# Redesigning an antibody against the DUF5611 domain, one substitution at a time

The binder covers a mixed surface on its target, the DUF5611 domain-containing protein from Euryarchaeota archaeon. Small oily side chains and a tryptophan lie among arginines and lysines, with a few acids near the edge. The binder is an antibody Fv, a heavy chain (H:) paired with a light chain (L:). Every structure and outcome here is a computer model's prediction, and none has been tested in the laboratory.

Target sequence: MRALGIPVQSYAIKRGHYKNIEGVRLKDVMETTFGPVQDEGGKFVASYGALERIAAWTDGKSLFVDTSANPKVDDDTAVRTRQAWNTFLERATGFDAKQRSKRAQDETKKGVPDVKV

Starting design, heavy chain then light chain: VH: QVQLVESGGGVVQPGRSLRLSCAASGFTIDNQIMHWVRQAPGKGLEWVAVIDVLLSIKSYIESVKGRFTISRDNSKNTLYLQMNSLRVEDTAVYYCALADVGENYTIENWGQGTLVTVSS VL: DVVMTQSPLSLAVTLGQPASISCRSTQSLLNSNGNISLNWFQQRPGQSPRRLIYKVSNRDSGVPDRFSGSESGTDFTLKISRVEAEDVGLYYCMQSSYLPFTFGQGTKVEIK

Modelled complex:
Amino acid sequence: MRALGIPVQSYAIKRGHYKNIEGVRLKDVMETTFGPVQDEGGKFVASYGALERIAAWTDGKSLFVDTSANPKVDDDTAVRTRQAWNTFLERATGFDAKQRSKRAQDETKKGVPDVKV
Amino acid sequence: QVQLVESGGGVVQPGRSLRLSCAASGFTIDNQIMHWVRQAPGKGLEWVAVIDVLLSIKSYIESVKGRFTISRDNSKNTLYLQMNSLRVEDTAVYYCALADVGENYTIENWGQGTLVTVSS
Amino acid sequence: DVVMTQSPLSLAVTLGQPASISCRSTQSLLNSNGNISLNWFQQRPGQSPRRLIYKVSNRDSGVPDRFSGSESGTDFTLKISRVEAEDVGLYYCMQSSYLPFTFGQGTKVEIK
Repeated sequence: MRALGIPVQSYAIKRGHYKNIEGVRLKDVMETTFGPVQDEGGKFVASYGALERIAAWTDGKSLFVDTSANPKVDDDTAVRTRQAWNTFLERATGFDAKQRSKRAQDETKKGVPDVKV
Repeated sequence: QVQLVESGGGVVQPGRSLRLSCAASGFTIDNQIMHWVRQAPGKGLEWVAVIDVLLSIKSYIESVKGRFTISRDNSKNTLYLQMNSLRVEDTAVYYCALADVGENYTIENWGQGTLVTVSS
Repeated sequence: DVVMTQSPLSLAVTLGQPASISCRSTQSLLNSNGNISLNWFQQRPGQSPRRLIYKVSNRDSGVPDRFSGSESGTDFTLKISRVEAEDVGLYYCMQSSYLPFTFGQGTKVEIK
């Protein structure tokens, strides 16, 4: 039983993409990816596969995501969850996984470690 | 560019412990999927362990369960393999490996390896 | 556990001639997402492995187009259309669809 949480993650939003997730549109993006979503004080919350809790919100520049995992999932569930996670981040930020990885590498060179994959 | 450098290998007696380190540069290991793979002298590759912190997964080959622990320290951008109760059959070059983020658990990048020799 | 079986285990090839390495899995490697996580790695003498091909047939960046991968069910093939001196080394297939992940035994390619 490992610690389930990681620190709140921050993901850059592609210029011009915020309109696709502003307001309840972020909730809609989460619903199409993860299923049922609840509004918890301005954060949208879902669960999916290995992630018992996925809480997301935005300030217009960044997407913030807070997660808790269930460590006792099977391998198929892990694979499915990772795929849904990548799909969600792409839909919400406008960047695919490789673009996010490239940005994270570039930010590491600049000493800005908050950009995540 | 992405670089992985293993260290901590050496010669030890059976039953002893070693901790391997894998220093990463060119990326942060936060949320990355990382593996350990080993290769006994003159033998083939054998997958040993994977860590996926986002999903809270650590998984190992059966022969090392209970003896080896994969872990990481994000502040040092370093992956670890703690190897306890070492056996002669654990003798190998140990490679740190980074998964392809777009393809889940595939391996994209490899370190140079560090040799662990377990002998009396 | 998924067992990956490579054939041949050793292959001596004349420069400029084709080479073919097969890898068979004991079960389907099709993931729930529709992908097949079958990879090929090259290990030149004295070096770490490097990825050649991922998802059956996708060449990694910087890999020459003389390398290609294909599948038929649970049989996978790595082909080198014209073997060059730099192709000497060990070749491994690996499945990453099911834990524990597993490699084939390796195929040694050498120039005769």

Numbers run sequentially along each chain, not by an antibody numbering scheme. In the starting model, heavy-chain loop CDR-H2 lies across target A50, L51, A78, R82 and W85. CDR-H1 reaches Q9, R82 and K116, CDR-H3 reaches N86 and K98, and the light chain sits near D75, D76 and Q83. Each design below is compared with the running best, which changes only when a design beats it.

## H:F27->V + H:L54->F + H:L55->F

What happens when two neighboring leucines become aromatic while a nearby phenylalanine shrinks? H:F27, in CDR-H1, only grazes target Q105 and T108. In CDR-H2, H:L54 packs against R82 and W85, and H:L55 nestles among A50, L51, A78, T81 and R82.

Predicted binding is weaker, so the starting design remains the running best. H:F54 now meets I6, W85 and K116, while H:F55 gains W85 but loses A50 and A78. The bulkier rings may fit this surface less well, but three changes came together and none can be singled out.

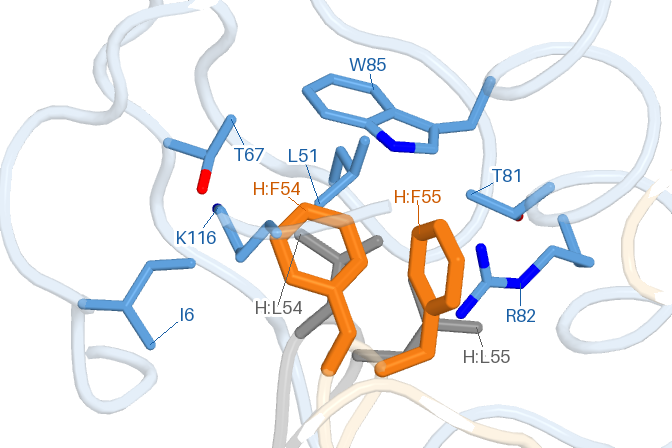
Close-up of H:L54->F and H:L55->F near target I6, L51, T67, T81, R82, W85 and K116, with old side chains gray, new ones orange and target residues blue. Each close-up shows one of several predicted models, with close polar atoms joined by dashes; only those that persist from model to model count as bonds in the text.

## H:D52->T

Does CDR-H2 need an acid at position 52? H:D52 forms a salt bridge, a pairing of opposite charges, with target R82. Threonine is polar but uncharged.

The design is far less likely to bind, by the model, and the running best stands. The model settles on no reliable placement for the variant, so there are no new contacts to read. The likely reason is the lost negative charge opposite R82.

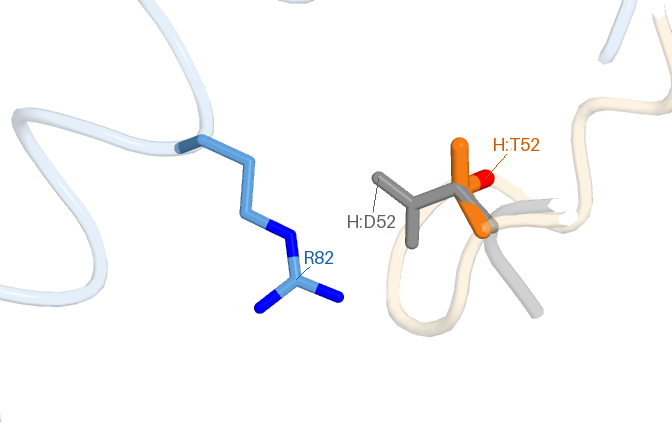
Close-up of H:D52->T near target R82, with the variant laid onto the earlier design's pose.

## L:S32->P

What does a small polar residue contribute in CDR-L1? L:S32 hydrogen-bonds to target D76, and proline's side chain cannot do that.

By the score, the two designs are about level, and the running best is kept. L:P32 makes only slight contact with Q83. Nearby, L:N31 now packs against Q83 while L:N33 loses its hydrogen bond to the same residue. The bond to D76 seems to count for little in the prediction.

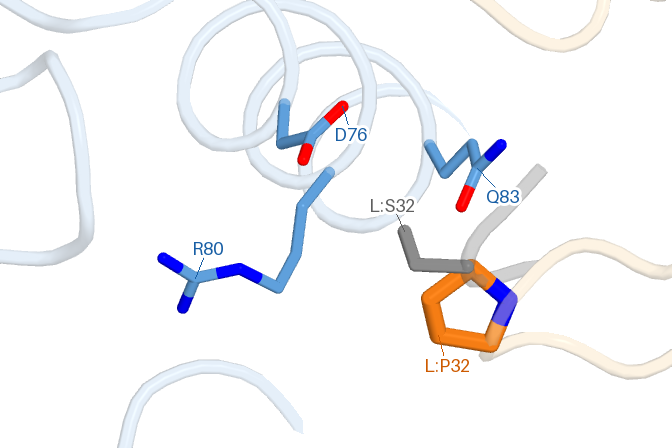
Close-up of L:S32->P near target D76, R80 and Q83.

## H:D30->L

Is the charge pair in CDR-H1 worth keeping? H:D30 packs against target K116 and forms a salt bridge with it. Leucine trades that charge for an oily side chain.

Predicted binding is essentially unchanged, and the running best stays in place. H:L30 lightly brushes P7 and Q9, while H:V53 newly packs against I6. That oily contact may offset the lost charge pair.

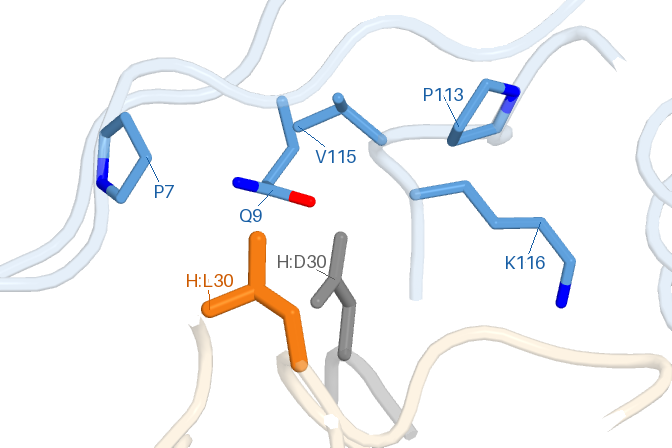
Close-up of H:D30->L near target P7, Q9, P113, V115 and K116.

## L:P100->R

Can a residue with no steady contact matter? L:P100 sits in CDR-L3, beside L:L99, which packs against target D75. Arginine brings length and a positive charge.

This design is superior by the score and becomes the running best. The new contacts are modest: L:R100 lightly touches D75, and L:N33 loses its hydrogen bond to Q83. Attraction between the arginine and the acidic D75 may help, but no salt bridge appears, so the contacts only partly account for the gain.

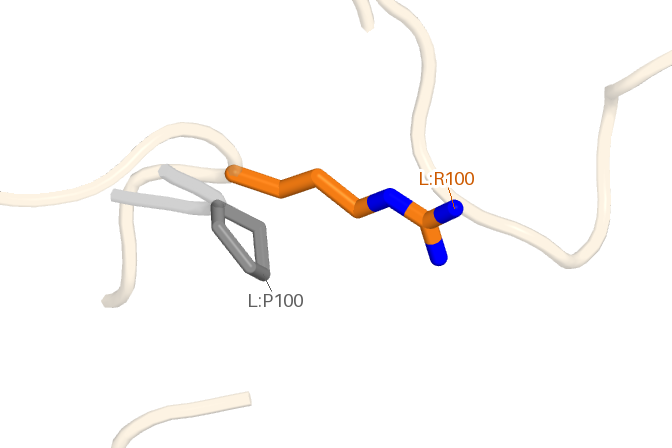
Close-up of L:P100->R, with no target residue close enough to be drawn.

## H:L55->V

How much does one carbon matter at position 55? In the running best, H:L55 packs against target A50, L51, A78, T81 and R82. Valine is also oily, but shorter.

Predicted binding is weaker, and L:P100->R is still the running best. H:V55 keeps most of its neighbors but loses L51. Elsewhere, the backbone hydrogen bond from H:N31 to R82 disappears, though H:S59 gains one to D75. Valine is probably a little too small to fill the space leucine occupies.

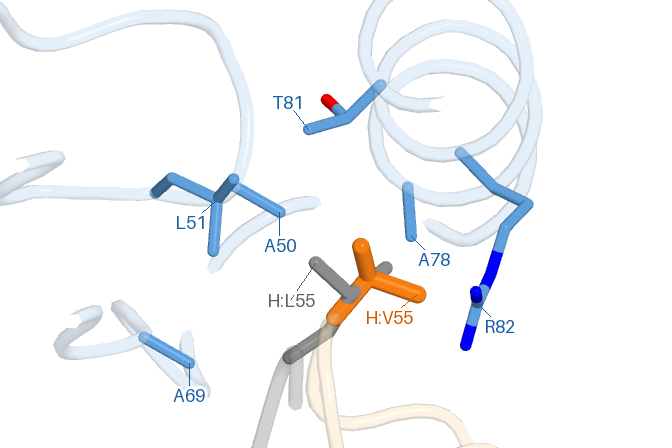
Close-up of H:L55->V near target A50, L51, A69, A78, T81 and R82.

## H:D52->S + H:G102->L + H:N104->T

What if position 52 loses its charge while CDR-H3 changes too? H:D52 holds its salt bridge with target R82, H:G102 skims N86 and A97, and H:N104 packs against R82.

The model rates this design far less likely to bind, and the running best is unchanged. No dependable placement emerges, so new contacts cannot be read. Serine, like threonine, leaves R82 without its opposite charge, a plausible cause, but the CDR-H3 changes may share the blame.

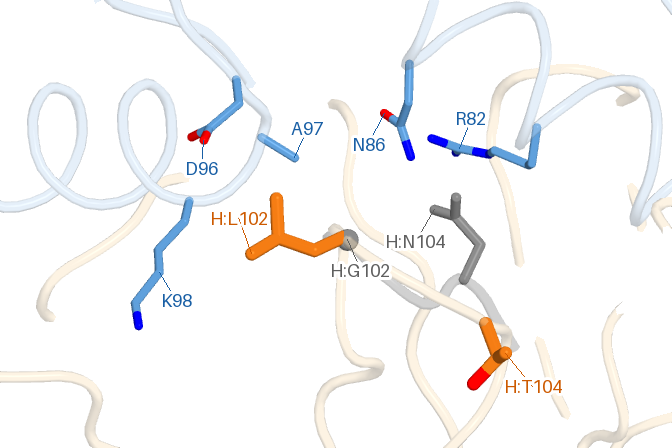
Close-up of H:G102->L and H:N104->T near target R82, N86, D96, A97 and K98, with the variant laid onto the earlier design's pose.

## H:L54->F

What does an aromatic ring do at position 54 on its own? In the running best, H:L54 packs against target L51, T67, R82 and W85.

This design is inferior by the score and is not carried forward. Yet H:F54 keeps all four neighbors and adds I6, and H:D100 gains a salt bridge with K98. The contacts therefore don't explain the loss. The ring's extra bulk may be a poor fit here, but that is only an inference.

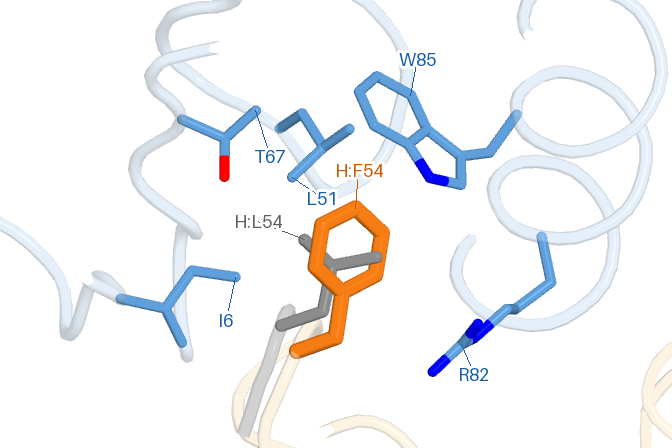
Close-up of H:L54->F near target I6, L51, T67, R82 and W85.

## H:N104->D

Would an acid in CDR-H3 make use of the arginine beside it? H:N104 packs against target R82, and aspartate is nearly the same size but negatively charged.

Predicted binding is weaker, and the running best holds. H:D104 makes only light contact with R82, Q83 and N86, and no salt bridge forms. Opposite charges should attract, so simple charge matching doesn't explain this result.

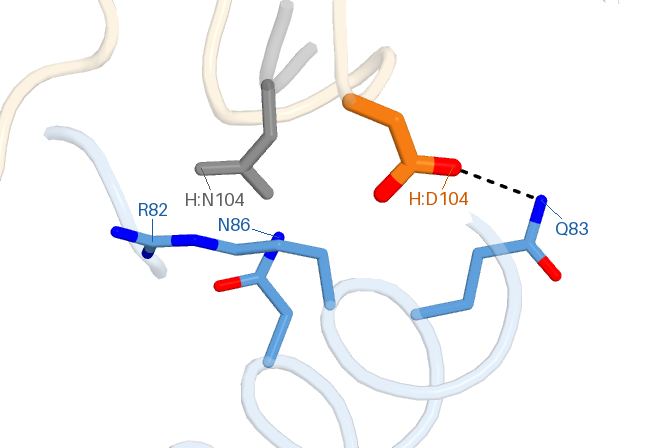
Close-up of H:N104->D near target R82, Q83 and N86.

## H:N104->H + L:N31->L + L:N35->Q

Do a larger CDR-H3 side chain and two CDR-L1 changes add anything? H:N104 packs against target R82, L:N31 grazes V79, and L:N35 has no steady contact.

The model finds little to separate this design from the running best, which is retained. H:H104 packs against R82, Q83 and N86 and hydrogen-bonds to N86. L:L31 packs against V79, and L:Q35 lightly touches Q83, though L:N33 no longer packs there. More contacts do not bring a better prediction, and the separate effects remain unknown.

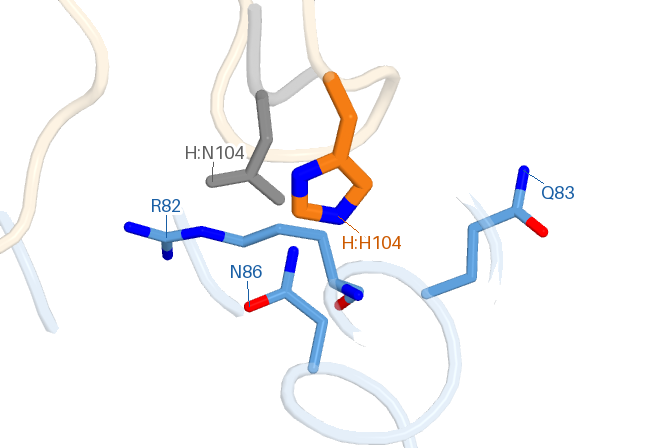
Close-up of H:N104->H near target R82, Q83 and N86.

## H:L54->E + H:L55->A + H:N104->L

What if the leucine pair gives way to an acid and a very small residue? H:L54 packs against target L51, T67, R82 and W85, H:L55 against A50, L51, A78, T81 and R82, and H:N104 against R82.

Predicted binding is much weaker, and the running best stays. The model offers no trustworthy placement to inspect. Losing oily bulk at 54 and 55 is a likely contributor, but the three changes cannot be separated.

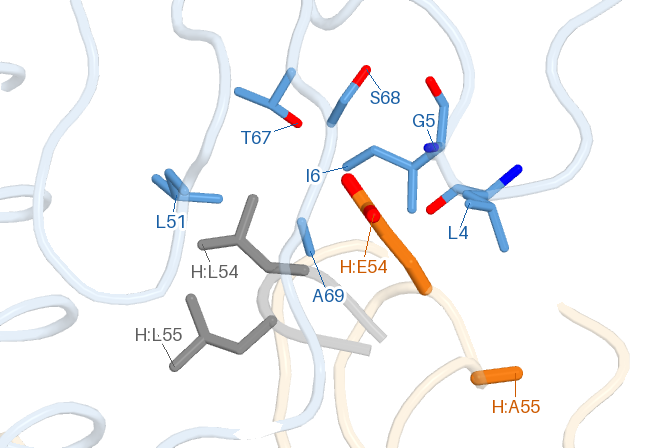
Close-up of H:L54->E and H:L55->A near target L4, G5, I6, L51, T67, S68 and A69, with the variant laid onto the earlier design's pose.

## L:S32->R

Can a long, positive side chain find a partner from CDR-L1? In the running best, L:S32 only skims target R80, with the acidic D76 nearby.

By the score, nothing much changes, and the running best remains. L:R32 does form a salt bridge with D76, but it also packs against R80, placing two positive charges close together. Attraction and repulsion may roughly cancel.

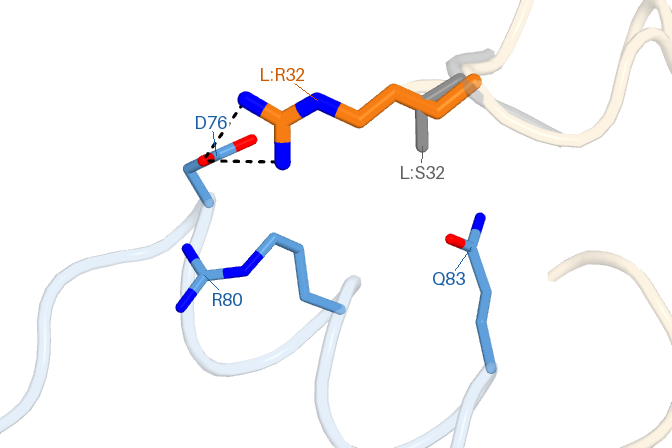
Close-up of L:S32->R near target D76, R80 and Q83, with the old binder laid onto the new pose.

## H:L54->I

Does the shape of an oily side chain matter when its size stays the same? H:L54 packs against target L51, T67, R82 and W85. Isoleucine has the same atoms, branched differently.

The design is far less likely to bind, by the model, so the running best keeps its leucine. H:I54 packs only against W85. H:N31 also loses its backbone hydrogen bond to R82, and H:L55 loses A50. Since size and oiliness are matched, the different branching is the probable cause.

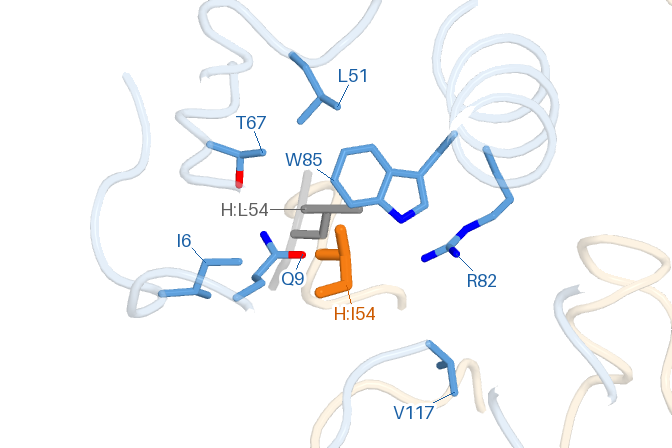
Close-up of H:L54->I near target I6, Q9, L51, T67, R82, W85 and V117.

## H:S56->G + H:I57->V + L:S32->N

What does trimming the end of CDR-H2 do, alongside a polar swap in CDR-L1? H:S56 lightly touches target L4, A69 and P71, H:I57 does the same with P71, V73 and A78, and L:S32 skims R80.

Predicted binding is stronger, and this design becomes the running best, with L:P100->R still in place. H:V57 now packs against P71 and A78, and H:D52 packs against R82. H:N104 and L:N33 lose their packing on R82 and Q83. The slimmer valine may sit better against P71 and A78, but the gain belongs to the three changes together.

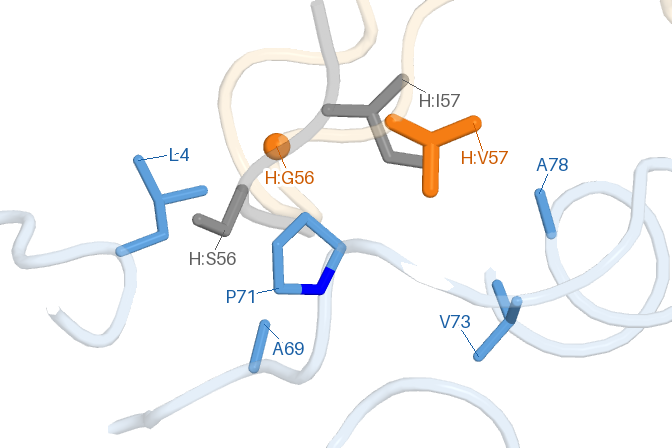
Close-up of H:S56->G and H:I57->V near target L4, A69, P71, V73 and A78.

## H:L55->K

What does a positive charge do at position 55? In the new running best, H:L55 packs against target A50, L51, A78 and T81. Lysine is longer and carries a charge at its tip.

The design is inferior by a wide margin, by the score, and the running best is untouched. The model gives no reliable placement for lysine. A charge is likely to be costly among these mostly oily neighbors.

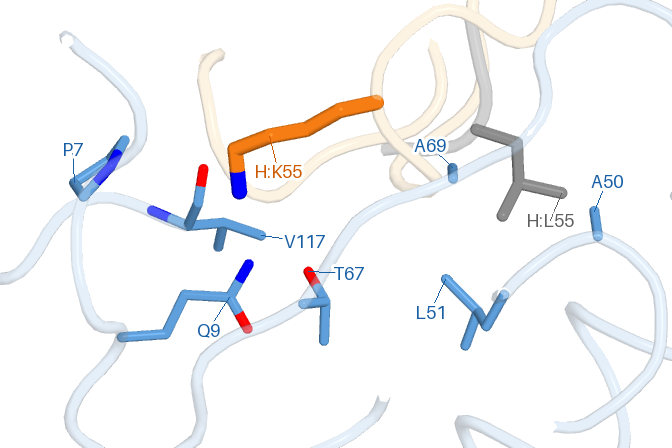
Close-up of H:L55->K near target P7, Q9, A50, L51, T67, A69 and V117.

## H:L55->W + H:Y105->V + H:E108->T

Can a large aromatic at 55 make up for smaller side chains in CDR-H3? H:L55 packs against target A50, L51, A78 and T81, H:Y105 packs against R82, and H:E108 grazes K98.

Predicted binding is weaker, and the running best stands. H:W55 reaches L51, A69, T81, R82 and W85 and hydrogen-bonds to T67, but H:V105 and H:T108 have no steady contact. The whole pose shifts, and H:D52 and H:L54 stop packing against R82. Tryptophan's bulk may force that shift, though the CDR-H3 changes could also contribute.

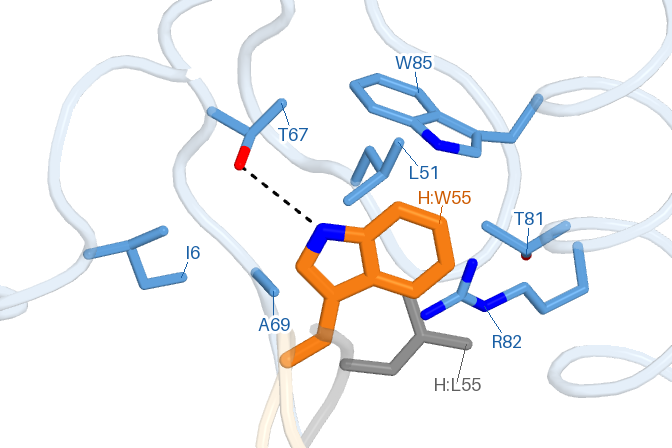
Close-up of H:L55->W near target I6, L51, T67, A69, T81, R82 and W85.

## The best design

The overall best carries L:P100->R, H:S56->G, H:I57->V and L:S32->N. Its predicted binding is far stronger than the starting design's, and the model is confident in the interface.

Final design, heavy chain then light chain: VH: QVQLVESGGGVVQPGRSLRLSCAASGFTIDNQIMHWVRQAPGKGLEWVAVIDVLLGVKSYIESVKGRFTISRDNSKNTLYLQMNSLRVEDTAVYYCALADVGENYTIENWGQGTLVTVSS VL: DVVMTQSPLSLAVTLGQPASISCRSTQSLLNNNGNISLNWFQQRPGQSPRRLIYKVSNRDSGVPDRFSGSESGTDFTLKISRVEAEDVGLYYCMQSSYLRFTFGQGTKVEIK

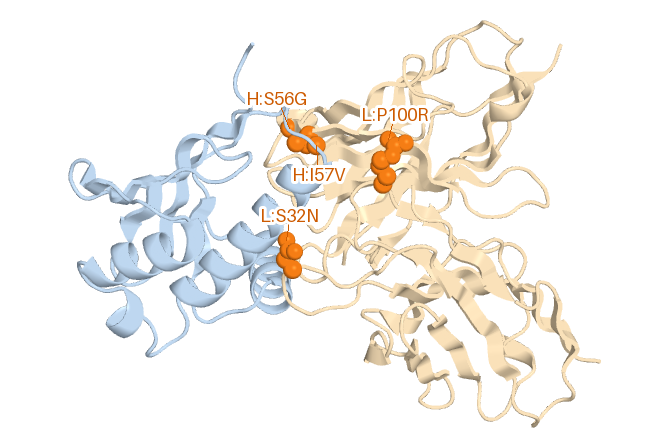
The whole final complex, with the target pale blue, the binder pale orange and the side chains that differ from the start shown as orange spheres.

## What this target wants from a binder

The predictions favor a CDR-H2 that sets an acid beside a compact oily ridge. At H:52, keep aspartate facing target R82: threonine alone fares far worse, as does serine in a combination. At H:54, keep leucine against R82 and W85, since phenylalanine and especially isoleucine lose ground. At H:55, leucine suits the pocket around A50, L51, A78 and T81. Valine is weaker and lysine far weaker, while alanine, phenylalanine and tryptophan appear only in losing combinations.

At H:57, valine against P71 and A78 belongs to a winning set, though its own share is unknown. Arginine at L:100, near D75, is favored on its own evidence. L:32 and H:30 look tolerant, so new charge pairs or hydrogen bonds there promise little. At H:104, avoid aspartate despite the nearby arginine.

The final model also shows H:N31 making a backbone hydrogen bond to R82 and H:D100 a salt bridge with K98. Neither residue was substituted, so their importance remains open. The broader lesson is that contacts alone are a poor guide: here, the fit of the side chain often matters more than how much it touches.